# Substitutions in a nanobody designed against a DUF6916 protein

The target was a DUF6916 domain-containing protein from Anaerolineae.

Target sequence, possibly a single domain: MDTLDQLEMADFAGHLNESFAVQLTDGDAYALELIEVSELSRPPDQPGRQPFALIFRNARTDAYLAQATHLLTHEDLGSLSLFLVPLGPQQDGMHYEALFT

Starting nanobody, numbered sequentially rather than by an antibody scheme: QVKLQQSGGGLVQPGGSLRLSCAASESIYSIYVGGWYRQAPGNQRELVATITSRGRTNYADSVKGRFTISRDNAKNTVYLQMNNLEPGDTAVYYCNLHLLDDGDIIKIYWGQGTQVTVSS

Modelled complex:
Amino acid sequence: MDTLDQLEMADFAGHLNESFAVQLTDGDAYALELIEVSELSRPPDQPGRQPFALIFRNARTDAYLAQATHLLTHEDLGSLSLFLVPLGPQQDGMHYEALFT
Amino acid sequence: QVKLQQSGGGLVQPGGSLRLSCAASESIYSIYVGGWYRQAPGNQRELVATITSRGRTNYADSVKGRFTISRDNAKNTVYLQMNNLEPGDTAVYYCNLHLLDDGDIIKIYWGQGTQVTVSS
């Protein structure tokens, strides 16, 4: 079952500021807060889902997730395998982007 | 438990050269990003150079063309070759390594600092 293809921006918008747990290979805890859900431009002649971006945050700035696909879990959304790109440290912590295209 | 070992530095005349080294102590870590920063007395710490795992480099404008950052992945070491040194390069130089082990987390470590003094 490929649930990522079925998800829309609205499925995440109701979960702003909610925590997603990241499953690490060593079993340590790492949590991401969803802080932004934004619509992306779609080429005018491309059918399909409206593209969108998620921005996640973790408060630590002395460590961050490697750029890779990570397994995230959320109480309502279940398990999601998301490719996360670290965007560099910000004032409020490390930000990560996931794209749905 | 991870220690960064900086070496090099010292006193040099203007126009001279120095090479700084920074090595991670344990071989299970790889360098995701390496970098050098410097701090002169009374100033904020400033970026000098960075190098990514794929070898992409970035330099402060004040050192472009004179300094070269490089890495040796087999030795888990980052270098800063400093040529044509000027008195304004006088500072404590800190290496900054982003280290990845077998896990999913990159951790950021700072070296102890190495004094570089350029004087006539």
């Amino acid at each position: 079952m490929d649930t990522l293809d079925q998800l829309e921006m609205a499925d995440f918008a109701g979960h702003l500021n909610e925590s997603f747990a990241v499953q690490l290979t060593d079993g340590d805890a790492y949590a991401l807060e969803l802080i932004e859900v934004s619509e992306l431009s779609r080429p005018p002649d491309q059918p399909g889902r409206q593209p969108f971006a998620l921005i996640f945050r973790n408060a630590r700035t002395d460590a961050y997730l490697a750029q890779a696909t990570h397994l995230l879990t959320h109480e309502d959304l279940g398990s999601l395998s998301l490719f996360l790109v670290p965007l560099g440290p910000q004032q409020d912590g490390m930000h990560y982007e996931a794209l749905f295209t | 438990q991870v220690k960064l070992q900086q070496s090099g530095g010292g006193l040099v005349q203007p126009g001279g050269s120095l090479r700084l080294s920074c090595a991670a102590s344990e071989s299970i870590y790889s360098i995701y990003v390496g970098g050098w920063y410097r701090q002169a007395p009374g100033n904020q710490r400033e970026l000098v150079a960075t190098i990514t795992s794929r070898g992409r480099t970035n330099y402060a404008d004040s050192v472009k063309g004179r300094f070269t950052i490089s890495r040796d992945n087999a030795k888990n070491t980052v270098y800063l070759q400093m040529n044509n040194l000027e008195p304004g390069d006088t500072a404590v130089y800190y290496c900054n390594l982003h280290l990845l082990d077998d896990g999913d987390i990159i951790k950021i470590y700072w070296g102890q600092g190495t004094q570089v003094t350029v004087s006539s």

All structures and binding effects described here were predicted, not measured.

## 1. D104I/K107H/I108D

With D104I/K107H/I108D in CDR3, predicted association was strongly disfavored relative to the starting design, which remained the incumbent. No reliable pose emerged. Originally, binder Asp104 had hydrogen-bonded to target Thr25, Lys107 had made little contact, and Ile108 had rested against target Asp62 and Tyr64. An aspartate beside Asp62 may have been repelled, although its effect was not isolated.

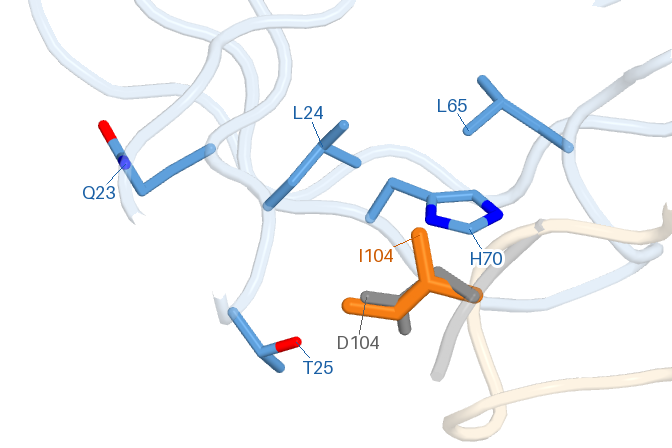
D104I near target Leu24, Thr25 and His70, with the old side chain gray, the new one orange and target residues blue. Throughout, dashed lines are the polar contacts of just the one model drawn; the description keeps to bonds found in a majority of the models.

## 2. I106V

On substitution of I106V, modelled binding rose, and this variant became the incumbent. Like isoleucine, valine formed a backbone hydrogen bond with target Tyr64 and lay against Tyr64 and Ala66. Binder Tyr32, in CDR1, newly reached target Ala66 and the Gln67 backbone. Removing a methyl group while keeping the β-branching that suits an extended strand may have allowed a closer fit.

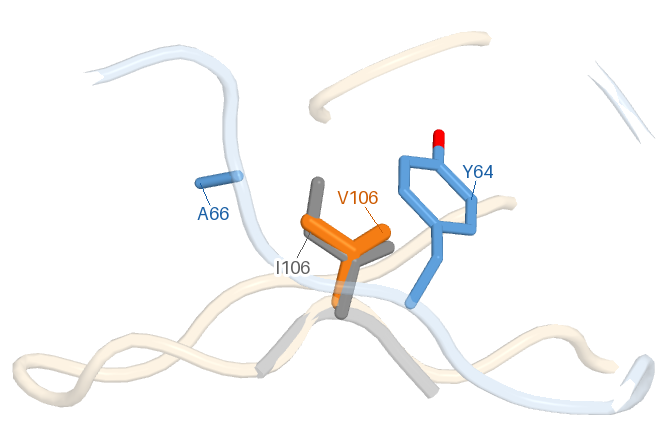
I106V beside target Tyr64 and Ala66.

## 3. Y32G/L100I/D104Y/V106I

The predicted verdict on Y32G/L100I/D104Y/V106I was weaker binding, so the incumbent stood. Glycine gave up the contacts of binder Tyr32, and Ile100 had no stable partner. Tyr104 exchanged hydrogen bonds to target Thr25 for packing against Ala68 and His70, while binder Ile105 lost target Leu65. Reversing the favorable valine substitution probably contributed, and a new salt bridge from binder Lys107 to target Asp26 did not compensate.

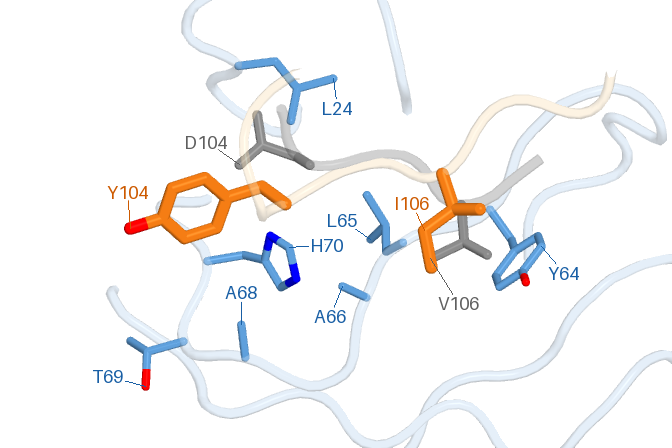
D104Y and V106I among target Leu24, Tyr64, Ala66, Ala68 and His70.

## 4. D101Y

For the binder carrying D101Y, computed association was on par with the incumbent, which was retained. Asp101 in CDR3 had lacked a lasting contact, whereas tyrosine lay against target Thr25 and Asp26. Binder Lys107 gained a salt bridge to target Asp28, but binder Tyr32 lost its hydrogen bond to target Gln67. The gains and losses may have cancelled.

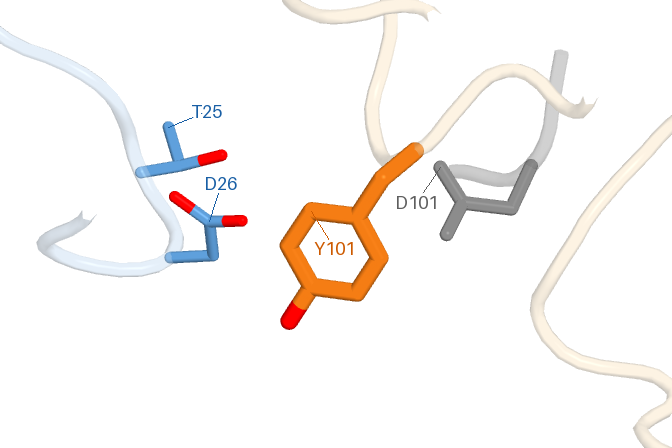
D101Y next to target Thr25 and Asp26.

## 5. S53F/D104G/I105L/K107H

With S53F/D104G/I105L/K107H, modelled binding held steady, and the incumbent was kept. Position 53 in CDR2 stayed off the interface. Gly104 preserved the backbone bond to target Ala66, while binder residues 102 and 103 took over hydrogen bonding to target Thr25. Leu105 left target Leu24 but still met Tyr30 and Leu65, and His107 settled against target Ala63. The Asp104 side chain thus appeared dispensable in this setting.

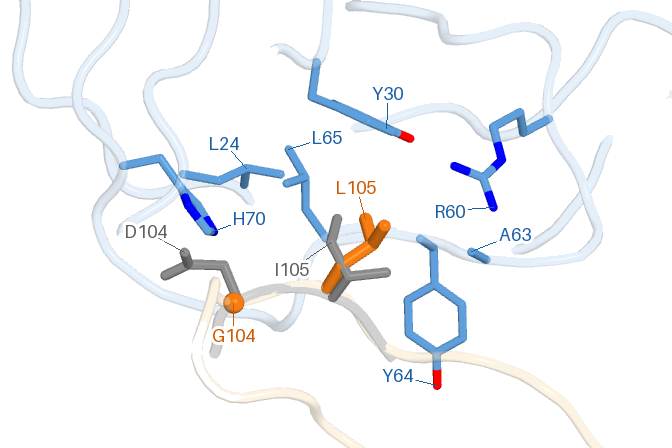
I105L and D104G near target Leu24, Tyr30, Leu65 and His70.

## 6. Y32V/L100I/K107Y

Predicted binding improved with Y32V/L100I/K107Y, making this variant the incumbent. Tyr107 packed against target Ala63, which lysine had only grazed, and a ring covering that methyl group could have buried more nonpolar surface. However, Val32 surrendered most of the former tyrosine's contact with target Tyr64, Ala66 and Gln67, and position 100 remained peripheral. The contacts explained the gain only partly, and no substitution could be credited alone.

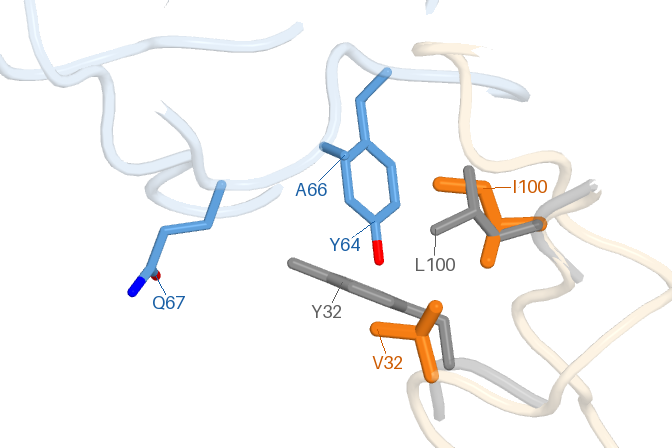
Y32V and L100I near target Tyr64, Ala66 and Gln67.

## 7. V106L/Y107I/I108D

For V106L/Y107I/I108D, predicted association fell far below that of the incumbent, and no dependable complex was obtained. The replaced residues formed the CDR3 stretch running alongside target Asp62 to Tyr64. Leucine removed the β-branching at 106, isoleucine removed the ring over Ala63, and aspartate again brought negative charge toward Asp62. Any of these could have disturbed the pairing.

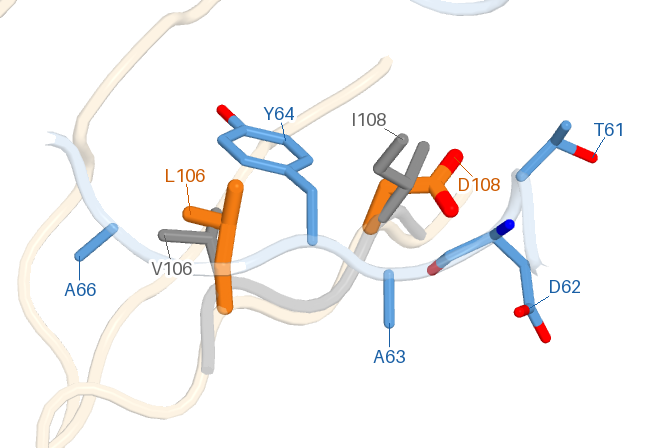
V106L and I108D laid onto the earlier design's pose, beside target Asp62, Tyr64 and Ala66.

## 8. H98I/G103F/V106M

After H98I/G103F/V106M, modelled binding dropped sharply, leaving no credible pose and the incumbent unchanged. Binder His98 had packed against and hydrogen-bonded to target Tyr64, and an isoleucine side chain cannot form that bond. Phenylalanine may also have constrained the loop at Gly103 near target Thr25, while methionine lengthened the compact side chain at 106.

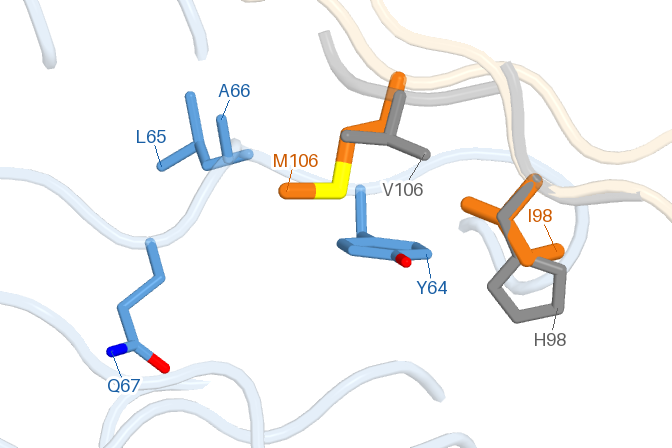
V106M and H98I laid onto the earlier design's pose, near target Tyr64 and Ala66.

## 9. H98M/D104Y/V106I/I108R

The computed verdict on H98M/D104Y/V106I/I108R was much weaker binding, and the incumbent stayed. The complex could not be placed with confidence. Tyr104 and Ile106 had been compatible with a pose in variant 3, which cast some suspicion on the other substitutions. These replaced the polar partner of target Tyr64 at position 98 and put a charge on its nonpolar neighbor at 108.

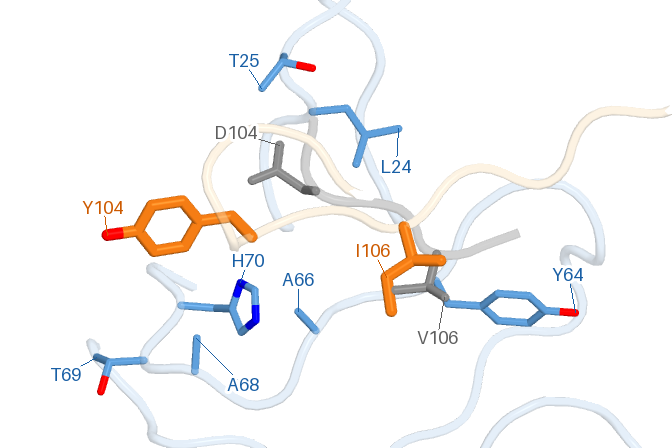
D104Y and V106I with target Thr25, Tyr64, Ala66 and His70.

## 10. H98N/I100L/Y107W/I108V

For the binder carrying H98N/I100L/Y107W/I108V, predicted association was disfavored relative to the incumbent. Asn98 retained the hydrogen bond to target Tyr64, Trp107 still covered target Ala63, and Val108 kept the contacts with target Asp62 and Tyr64. Leu100 even packed more fully against target Ala66. The contacts therefore did not account for the decline.

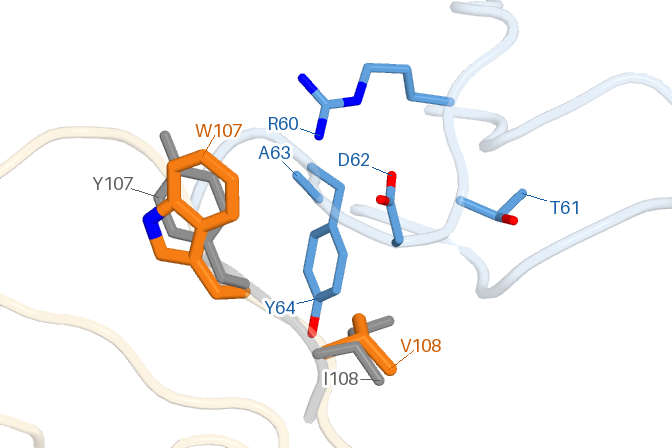
I108V and Y107W along target Asp62, Ala63 and Tyr64.

## 11. V33M/G103S/I105V/V106Y

With V33M/G103S/I105V/V106Y, modelled binding fell steeply below the incumbent's, and the pose became uncertain. Binder Val33 and Gly103 had been marginal to the interface, but Ile105 had occupied a hydrophobic patch of target Leu24, Tyr30, Tyr64 and Leu65. Valine may have underfilled this patch, while tyrosine at 106 may have crowded target Tyr64 and Ala66.

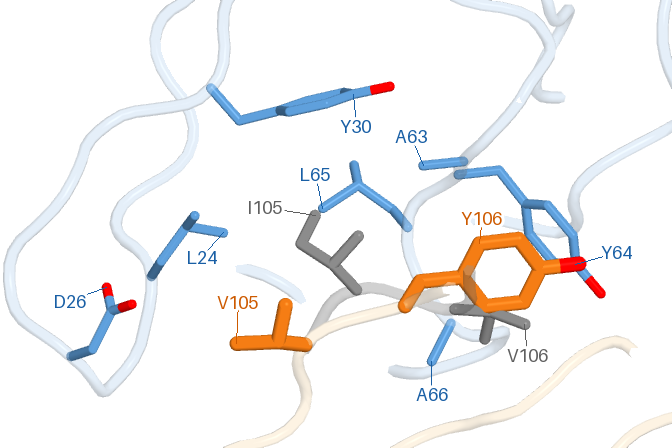
V106Y and I105V laid onto the earlier design's pose, among target Leu24, Tyr30, Tyr64 and Leu65.

## 12. D102S/I105W/I108L

Predicted binding worsened with D102S/I105W/I108L, and the variant was set aside. Position 102 made no lasting contact before or after, and Leu108 reproduced the contacts of isoleucine. Trp105 covered the same hydrophobic patch and extended to target Ala63, but binder Asp104 now approached the like-charged target Asp26. The larger ring may have shifted the loop unfavorably.

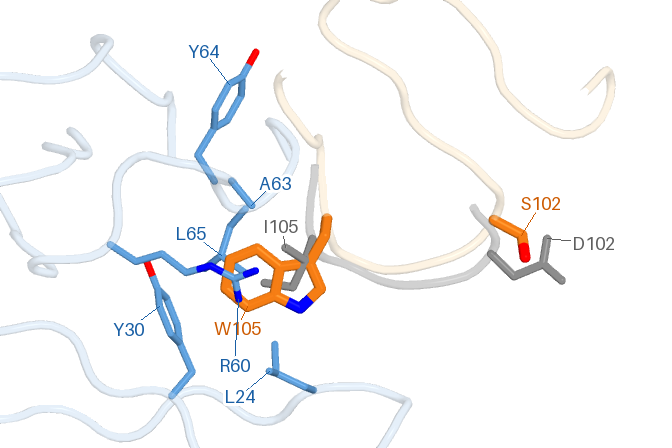
I105W and D102S, with target Leu24, Tyr30, Ala63 and Leu65.

## 13. V33I/D104K/Y107L/I108L

For V33I/D104K/Y107L/I108L, computed association was strongly disfavored relative to the incumbent, although a pose persisted. Lys104 abandoned target Leu24 and Thr25 for His70 and the Thr69 backbone. Leu107 only brushed target Ala63, and binder Ile105 lost target Tyr64 and Leu65 while gaining Ala63. Contacts at 33 and 108 were unchanged, so looser central packing was a plausible cause.

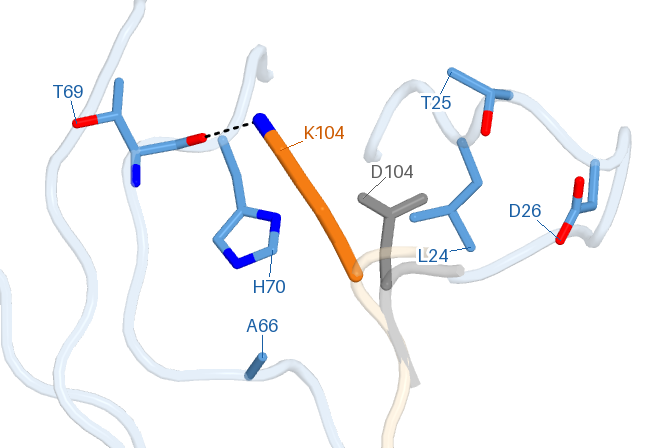
D104K near target Thr25, Thr69 and His70.

## 14. D104P/I105F/V106L/Y107K

On substitution of D104P/I105F/V106L/Y107K, modelled binding dropped far below the incumbent's, without a trustworthy pose. Binder residue 104 had formed a backbone hydrogen bond with target Ala66 in every resolved complex. Proline lacks an amide hydrogen and restricts the backbone, so it may have broken this pairing. The accompanying substitutions also altered the packing against target Leu65, Tyr64 and Ala63.

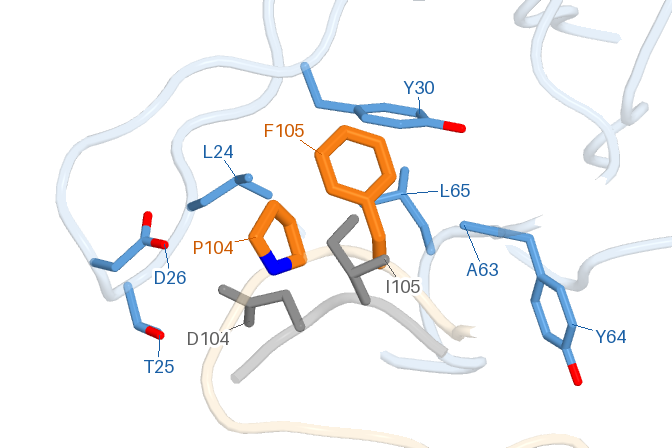
D104P and I105F laid onto the earlier design's pose, near target Leu24, Thr25, Tyr30 and Leu65.

## 15. V32L/Y107F/I108N

The predicted verdict on V32L/Y107F/I108N was a large loss of binding, so the incumbent remained. No reliable binding mode was found. Binder Val32 had scarcely met the target, and phenylalanine preserved the ring at 107, though not its hydroxyl. Suspicion fell mainly, without proof, on Asn108, a short polar residue where isoleucine had covered the ring of target Tyr64.

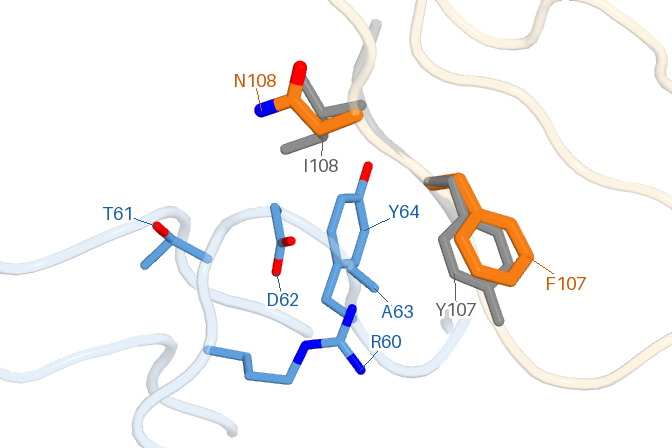
I108N and Y107F beside target Asp62, Ala63 and Tyr64.

## 16. H98M/G103R/V106Y

For the binder carrying H98M/G103R/V106Y, predicted association was far poorer than the incumbent's, and no pose could be trusted. As in variant 8, the hydrogen bond from binder His98 to target Tyr64 was forfeited, Gly103 acquired a large side chain, and position 106 grew. The repeat implicated this combination without separating its parts.

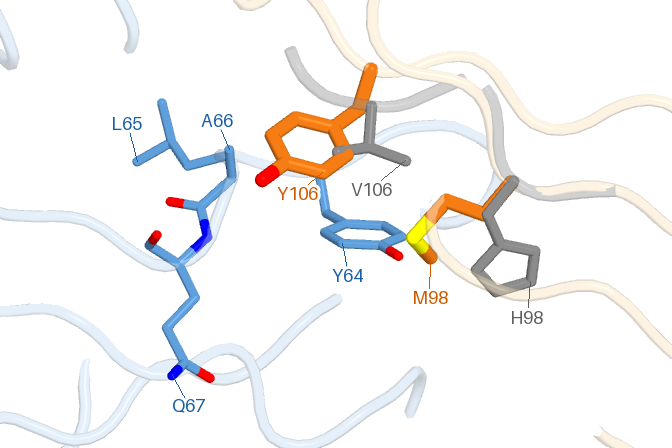
V106Y and H98M laid onto the earlier design's pose, near target Tyr64 and Ala66.

## 17. R54N/I100L/D101Y/D104V

With R54N/I100L/D101Y/D104V, modelled binding rose, and this variant became the incumbent. Position 54 in CDR2 remained off the interface and position 100 at its edge. Val104 kept the backbone bond to target Ala66 and leaned on His70, while binder Asp102 took over hydrogen bonding to target Thr25. Tyr101 lay against target Asp26, which also gained a hydrogen bond from binder Tyr107. Some packing on target Tyr64 and Ala66 was lost.

Removing carboxylates near an acidic target loop may have helped. However, D101Y alone had been neutral on an earlier background, and other replacements of Asp104 had accompanied no gain, so the benefit could be assigned only to the combination.

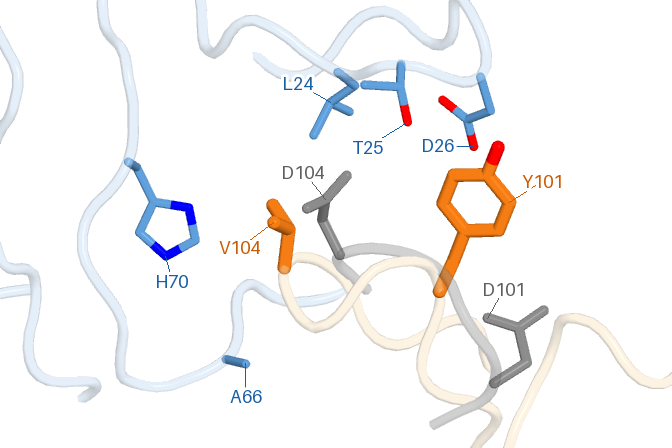
D104V and D101Y near target Thr25, Asp26, Ala66 and His70.

## 18. I108R

Predicted binding worsened with I108R, and the incumbent was retained. Arginine preserved the contacts with target Asp62 and Tyr64 and added a hydrogen bond to the Thr61 backbone, but formed no salt bridge with Asp62. Elsewhere, binder Asp102 lost its bond to target Thr25. This isolated substitution suggested that a branched nonpolar side chain suited the site better than a flexible charged one, despite the neighboring acid.

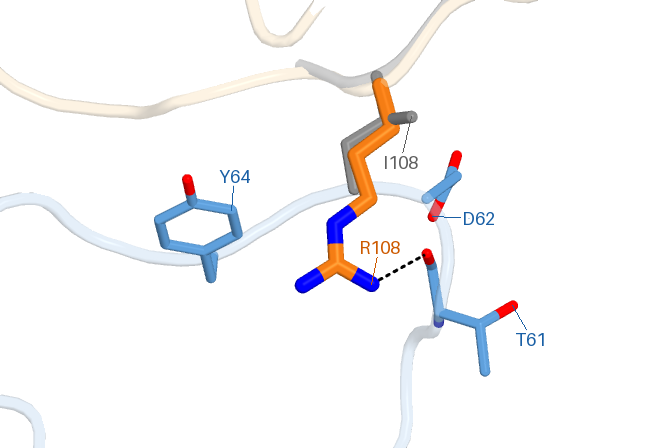
I108R beside target Thr61, Asp62 and Tyr64.

## 19. S30T

For S30T, computed association was on par with the incumbent, which was kept. Neither serine nor threonine at this CDR1 position made lasting contact with the target, consistent with an added methyl group having little effect.

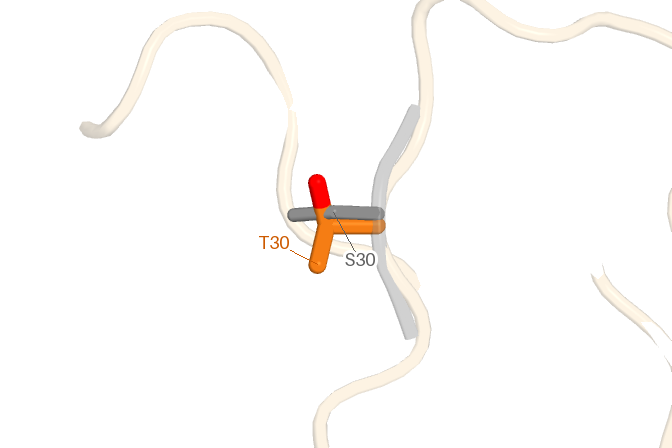
S30T, with no target residue close enough to be drawn.

## The resulting design and the target's preferences

Variant 17 was the best overall, with a confidently modelled interface and predicted binding far better than that of the starting design. Its net substitutions were Y32V/R54N/D101Y/D104V/I106V/K107Y.

Final sequence: QVKLQQSGGGLVQPGGSLRLSCAASESIYSIVVGGWYRQAPGNQRELVATITSNGRTNYADSVKGRFTISRDNAKNTVYLQMNNLEPGDTAVYYCNLHLLYDGVIVYIYWGQGTQVTVSS

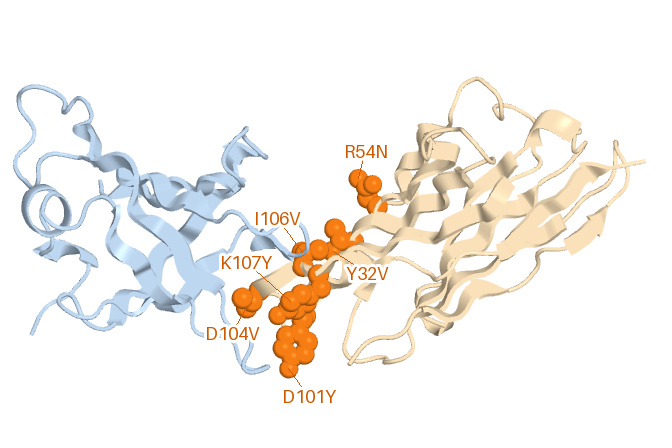
The whole final complex, with the target pale blue, the binder pale orange and side chains differing from the start as orange spheres.

The predictions favored an extended CDR3 whose residues 104, 106 and 108 paired through their backbones with target Ala66, Tyr64 and Asp62, respectively. Single substitutions supported valine over isoleucine at 106 and isoleucine over arginine at 108. The remaining preferences were inferred from combinations. Position 105 suited a medium aliphatic side chain, isoleucine or possibly leucine, against target Tyr30 and Leu65, and His98 supplied a polar partner for target Tyr64. Tyr107 covered target Ala63 and, in the final model, hydrogen-bonded to Asp26 and Asp28. Binder Tyr101, Asp102 and Val104 completed the interface against target Asp26, Thr25 and His70, respectively.

The predictions argued against polar or charged residues at 108, side chains larger than valine at 106, aromatic residues at 105, proline at 104 and nonpolar replacements of His98. Substitutions of Gly103 also fared poorly, though always alongside a larger residue at 106. Overall, the models favored compact nonpolar side chains along an intact backbone pairing, with tyrosines facing the target's acidic loop.